# Shaping a minibinder for a Caulobacter DUF4089 protein

A lone tryptophan sits in the binding site of this Caulobacter DUF4089 domain-containing protein, on a mostly helical surface that mixes hydrophobic side chains with arginines and other polar residues. The binder is a 79-residue miniprotein. All structures here, and every rise or fall in binding, come from computation and have not been checked by experiment.

Target sequence: MALDAETKVFLDLKDQEIAPWTAARAAARDLPLPPEVLPTVIENVALLRAQASLFVSALQERVGGDHADGAPETFQP

Starting binder: SIVKLTLNLTKKELKEFVDVVKDLAIENGNPAGISAVLFLDILINEQPEDGKIDFPEVPEKIHEKLEYALEEFKKRKAS

Predicted starting complex, target first:
């Protein structure tokens, strides 16, 4: 399962990139961002990024089947 | 708090649903609704065309706005 380019950009956002990303994406969607709500929206985006990252990681683990490390292949005493 | 979000929508319906969420967010100016639009738009691309969709757990405030929007969406589809 390959991630879409926009999804990858979103998941890889650094904290300082969230504000400009939020503004640009809202503008592209014709979604007004009143200045009084913008800080709350940025906080929500940061939380959603964290949740989306967990969700995508869980999906990739199920679909990919392979895991990097920590496999119980060494369960032999 | 973080809560489970489940939308029993196809990808096509999800695109239409996002428009409803957007309309409500614009009308109310609510930051939770605005955040939901931006979030759903990203996740649509990861969804199968014909499959029903589960979403990540989301903040309770966003979940509430999505639940309200889902009821409005269902009303529009029924009319």

At the start, the binder's helix 2 supplies most of the interface, with its Ile42 against the target's Trp21. Each round alters the reference, meaning the best design so far.

Round 1. Q: What does glutamate in place of Asp19 do in the binder's helix 1? A: Predicted affinity is higher, and the change is kept. Asp19 has no lasting target contact, whereas Glu19 forms a salt bridge with the target's Arg29. The extra methylene probably brings the negative charge within reach, although the binder's Asp41 loses its salt bridge to target Arg25.

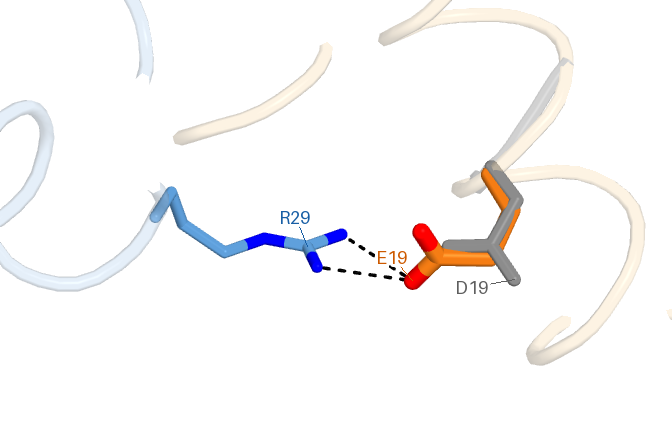
Glutamate in place of Asp19 beside target Arg29, with the old side chain gray, the new one orange and the target residue blue. Dashes in these pictures mark polar contacts in a single prediction; the discussion ignores those that don't recur across predictions.

Round 2. Q: How does alanine in place of Lys22, also in helix 1, fare? A: It ranks better and becomes the reference. Lys22 hydrogen-bonds to the backbone of target Arg29 and rests against that residue, but this puts two positive charges close together. Alanine only grazes the target's Arg29 and Leu31, so relief from repulsion may outweigh the lost bond.

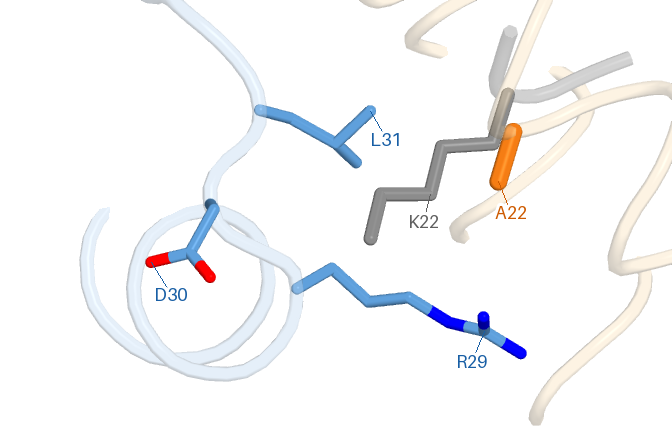
Alanine in place of Lys22, with target Arg29, Asp30 and Leu31.

Round 3. Q: What about asparagine in place of Ile2, glutamate in place of Gly51 and arginine in place of Lys52? A: Predicted affinity is about the same, so the reference stands. In strand 1, Asn2 trades isoleucine's packing against target Gln51 for a hydrogen bond. Neither of the two altered loop residues makes steady contact with the target.

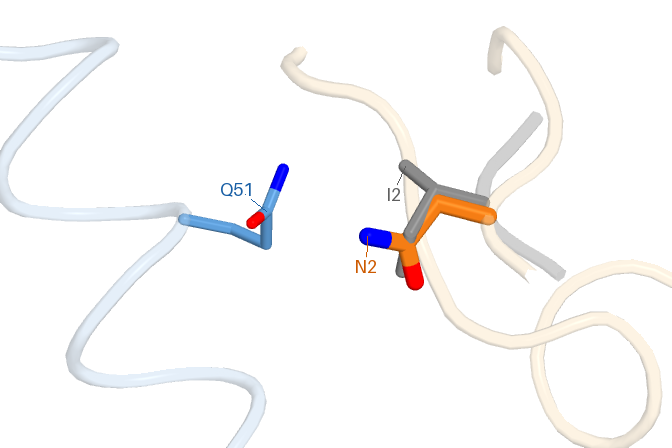
Asparagine in place of Ile2, with target Gln51.

Round 4. Q: Does histidine in place of Lys61 matter in helix 3? A: The design ranks about level and is set aside. Histidine hydrogen-bonds to target Asn44, where lysine has no stable partner. An added bond need not help, perhaps because polar groups must give up water to form it.

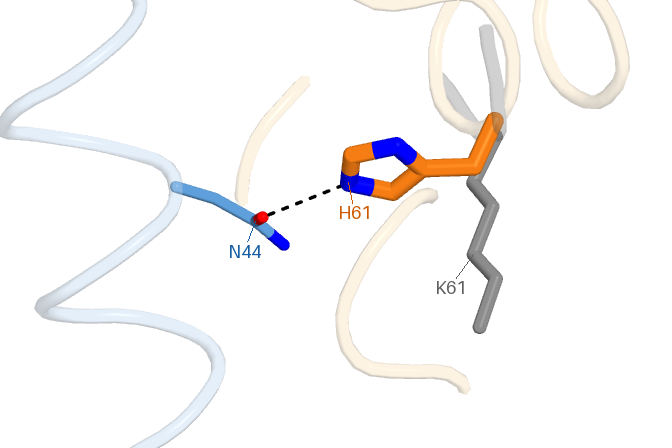
Histidine in place of Lys61, with target Asn44.

Round 5. Q: What comes of combining asparagine in place of Ile2, glutamate in place of Gly51 and histidine in place of Lys61? A: The result is comparable by the score, and the reference stays. Asn2 lies against target Gln51, His61 bonds to target Asn44, and Glu51 finds no partner. Meanwhile the binder's Ile34 loses its packing with target Leu31 and Pro32.

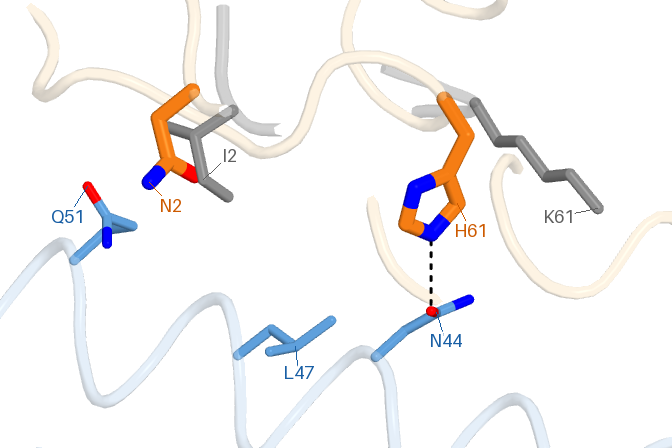
Asparagine in place of Ile2 and histidine in place of Lys61, with target Asn44, Leu47 and Gln51.

Round 6. Q: How about serine in place of Ile2, leucine in place of Val37 and alanine in place of Phe39? A: This is a far poorer predicted binder and is dropped. Ser2 scarcely reaches target Gln51. In helix 2, Leu37 keeps target Arg29 but loses Leu31, while Ala39 still meets target Leu48. Removing the aromatic ring plausibly leaves hydrophobic surface uncovered, but the three effects cannot be separated.

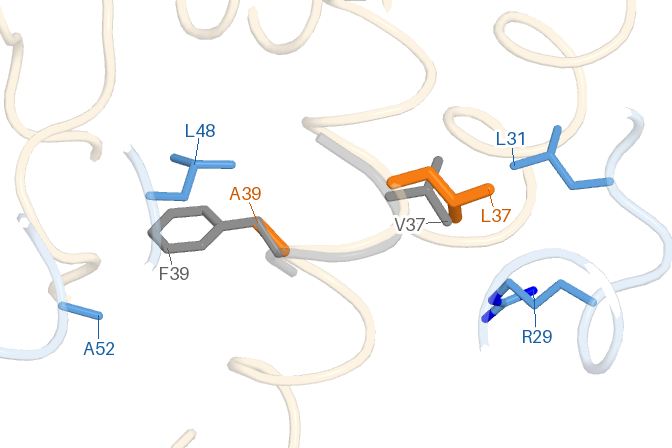
Leucine in place of Val37 and alanine in place of Phe39, with target Arg29, Leu31, Leu48 and Ala52.

Round 7. Q: And glutamate in place of Ile2, leucine in place of Ala25 and valine in place of Phe39? A: The set is computed to be unfavorable and is not kept. Glu2 loses target Gln51, and Leu25 in helix 1 loses alanine's faint contact with target Leu31 and Pro32. Val39 nestles against target Phe10 and Leu48, but the binder's Ser35 no longer hydrogen-bonds to target Asn44. Any of these shifts could contribute.

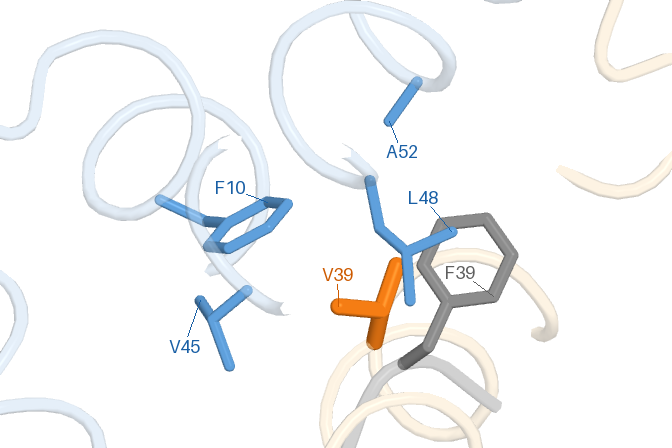
Valine in place of Phe39, with target Phe10, Val45, Leu48 and Ala52.

Round 8. Q: What happens with asparagine in place of Ile2, tyrosine in place of the binder's Phe55 and histidine in place of Lys61? A: The design is a better predicted binder, and all three carry forward. Asn2 meets target Gln51 and His61 bonds to target Asn44, as in round 5. Tyr55 in strand 2 only brushes the target's Phe55, just as its predecessor does. The tyrosine is the new ingredient, but it is not tested alone, and the contacts do not explain the gain.

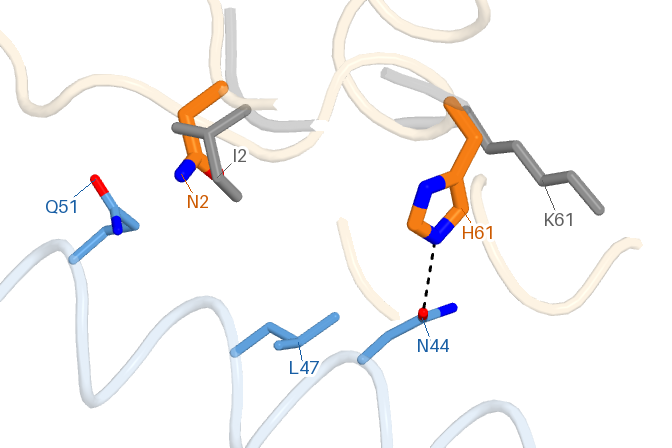
Asparagine in place of Ile2 and histidine in place of Lys61, near target Asn44, Leu47 and Gln51.

Round 9. Q: What follows from serine in place of Asn28, leucine in place of Gln47 and isoleucine in place of Pro56? A: The trio is superior by the score and becomes the reference. Position 28 in helix 1 stays out of contact, the loop's Leu47 now skims target Phe55, and Ile56 in strand 2 gives up proline's packing with target Ala52 and Phe55. The benefit may be indirect, since the binder's Phe39 shifts from target Phe10 to Gln51 and Ala52, and its Ile34 regains target Leu31.

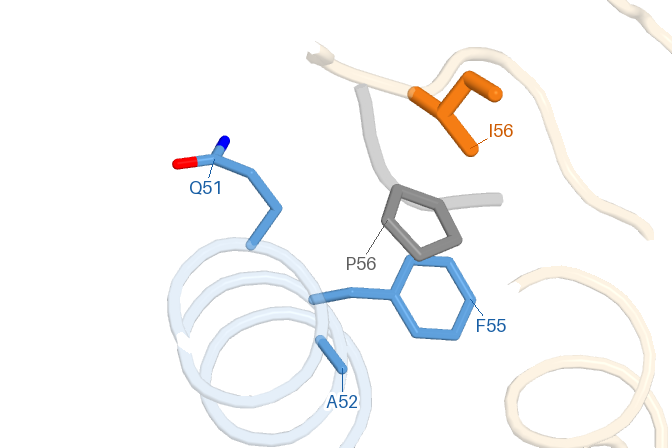
Isoleucine in place of Pro56, with target Gln51, Ala52 and Phe55.

Round 10. Q: What does glutamate in place of Gly51 do alone? A: Predicted affinity hardly moves, and glycine stays. The loop residue now touches target Asp69, but both are negatively charged, which may cancel any benefit of contact.

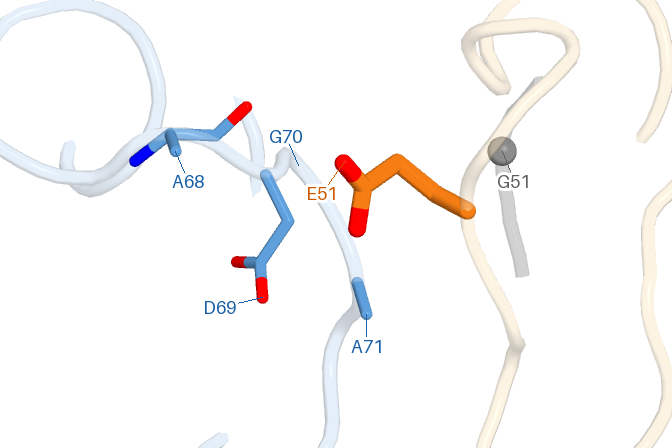
Glutamate in place of Gly51, with target Ala68, Asp69, Gly70 and Ala71.

Round 11. Q: How does helix 2 respond to alanine in place of Leu43? A: Predicted affinity is much lower, so leucine remains. Leu43 sits against target Ala52 and Phe55, while alanine loses both and meets target Phe75 instead. The binder's Phe39 also lets go of target Gln51 and Ala52, suggesting that leucine's bulk supports a shared patch of packing.

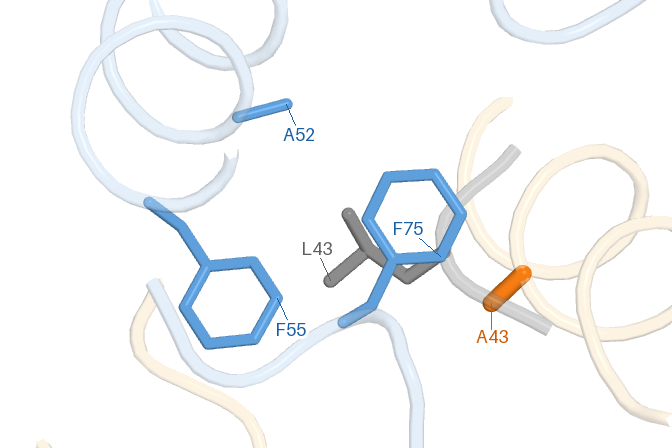
Alanine in place of Leu43, with target Ala52, Phe55 and Phe75.

Round 12. Q: What about arginine in place of Lys52 by itself? A: It ranks about the same and is not adopted. The loop keeps its positive charge, and neither side chain holds a target contact.

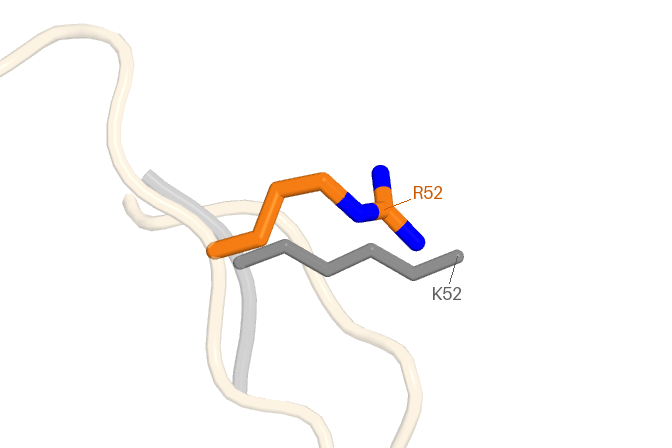
Arginine in place of Lys52, with no target residue near enough to draw.

Round 13. Q: What is the effect of tyrosine in place of Phe39? A: The variant is inferior by the score, and phenylalanine stays. Both rings lie against target Leu48, Gln51 and Ala52, but the binder's Leu43 now loses target Ala52. The added hydroxyl may be awkward to accommodate in this largely nonpolar patch.

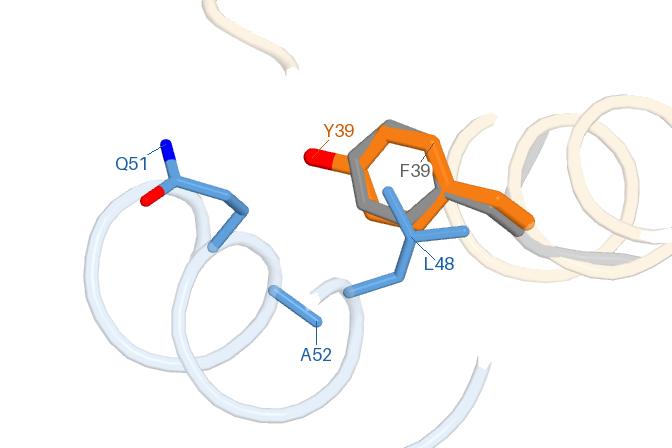
Tyrosine in place of Phe39, with target Leu48, Gln51 and Ala52.

Round 14. Q: How do isoleucine in place of Val18, glutamate in place of Gly51 and arginine in place of Lys52 fare together? A: They are computed to be roughly neutral, and none is kept. Ile18 in helix 1, like valine, only grazes target Arg29. Glu51 forms a salt bridge with target Arg62, which Arg52 just brushes. Exposure to water may make that bridge worth little.

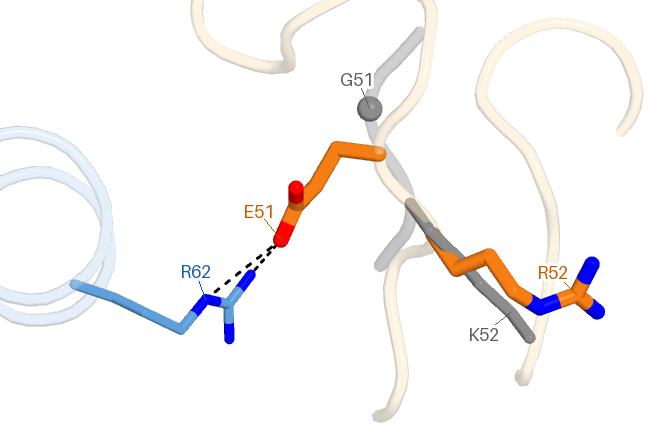
Arginine in place of Lys52 and glutamate in place of Gly51, with target Arg62.

Round 15. Q: What does glutamine in place of Asn2 do in strand 1? A: It ranks worse, leaving asparagine in the reference. Here Asn2 both touches and hydrogen-bonds to target Gln51, while glutamine keeps only the packing. The longer side chain probably misplaces the amide.

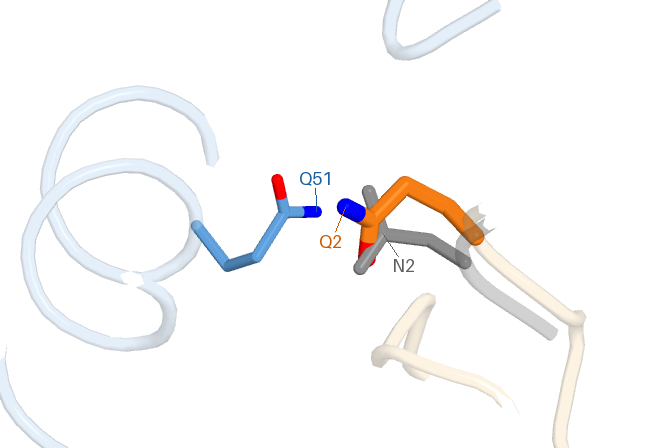
Glutamine in place of Asn2, with target Gln51.

Round 16. Q: Does threonine in place of Asp41 matter in helix 2? A: Predicted affinity is essentially unchanged, and aspartate stays. Threonine replaces the salt bridge to target Arg29 with packing against it and a hydrogen bond to target Arg25, apparently an even trade.

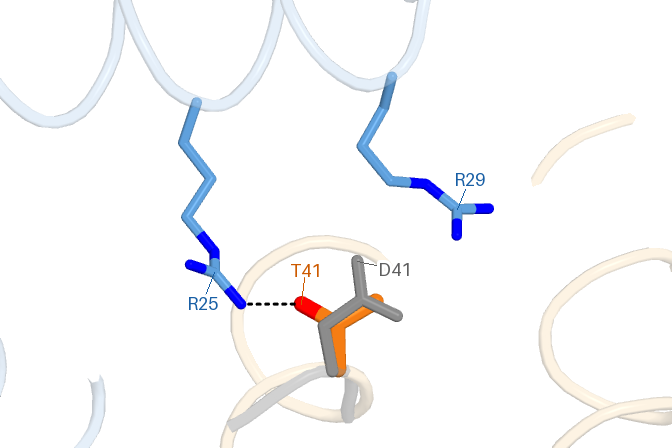
Threonine in place of Asp41, with target Arg25 and Arg29.

Round 17. Q: What happens with isoleucine in place of Pro59 in strand 2? A: The design is a far poorer predicted binder and is discarded. Pro59 rests on target Leu47, but the variant cannot be placed reliably on the target, so its contacts are unknown. Proline's ring may hold the backbone in a useful shape just before helix 3.

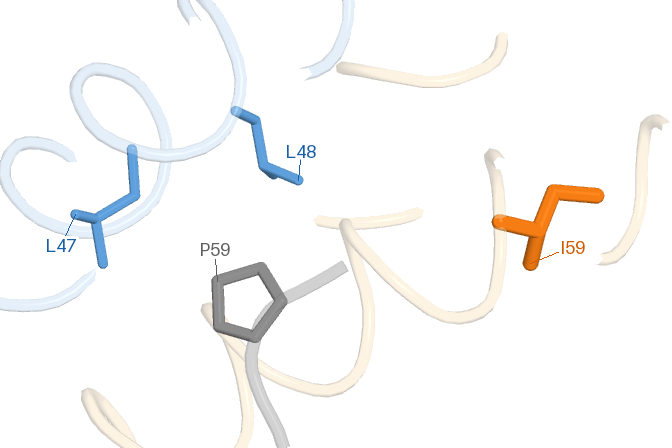
Isoleucine in place of Pro59, overlaid on the earlier design's pose, with target Leu47 and Leu48.

Round 18. Q: What about glutamate in place of Asp41, glutamine in place of Glu57 and phenylalanine in place of Pro59? A: The combination ranks far worse, and the reference holds. The original residues provide, respectively, a salt bridge to target Arg29, a backbone hydrogen bond to target Gln51 and packing with target Leu47. The variant has no trustworthy bound arrangement. Losing proline could be enough, given round 17, though the other changes may contribute.

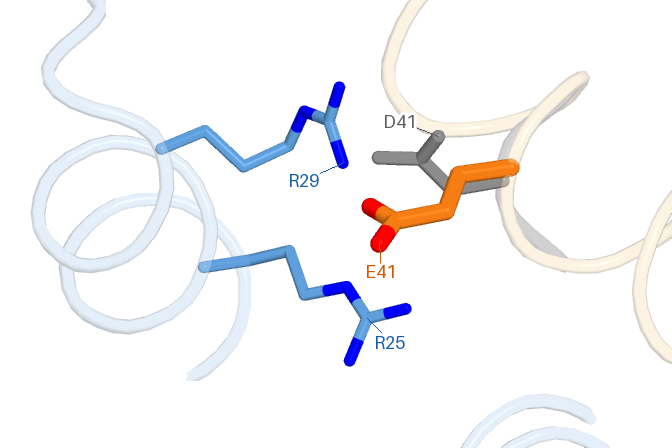
Glutamate in place of Asp41, with target Arg25 and Arg29.

The best design is the one from round 9, carrying Asn2, Glu19, Ala22, Ser28, Leu47, Tyr55, Ile56 and His61. It is a far better predicted binder than the start, and its interface is modelled with confidence.

Final binder: SNVKLTLNLTKKELKEFVEVVADLAIESGNPAGISAVLFLDILINELPEDGKIDYIEVPEHIHEKLEYALEEFKKRKAS

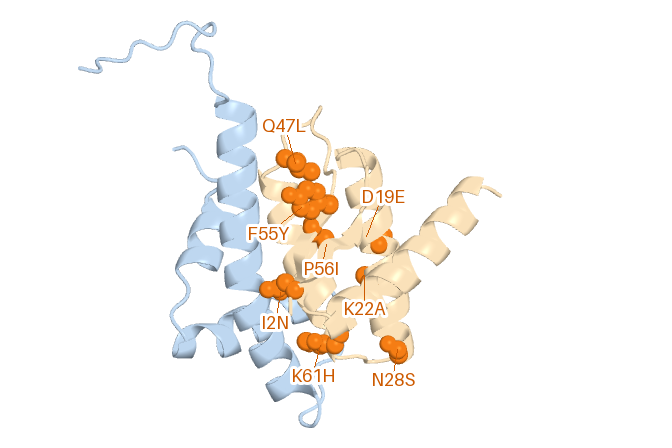
The final complex, with the target pale blue, the binder pale orange and side chains that differ from the start as orange spheres.

The predictions favor a hydrophobic face on the binder's helix 2. Phe39 covers target Leu48, Gln51 and Ala52, and a bulky aliphatic residue, Leu43, covers target Ala52 and Phe55. The binder's Leu38 and Ile42 meet target Trp21, and its Pro31 and Ile34 meet target Val41, though these four are never varied. Beyond that helix, proline is favored at binder position 59, against target Leu47.

Around this core, the predictions favor polar side chains of suitable length and charge. Near target Arg29, that means glutamate at binder position 19 and a small, neutral residue at 22. Facing target Gln51, asparagine is preferred to glutamine at position 2. Charge changes at binder loop positions 51 and 52 bring little. The computed results argue against putting lysine beside target Arg29 and, in the binder, against trimming Leu43, adding a hydroxyl to Phe39 or replacing Pro59. Shrinking Phe39 also looks risky, although it is tried only alongside other changes.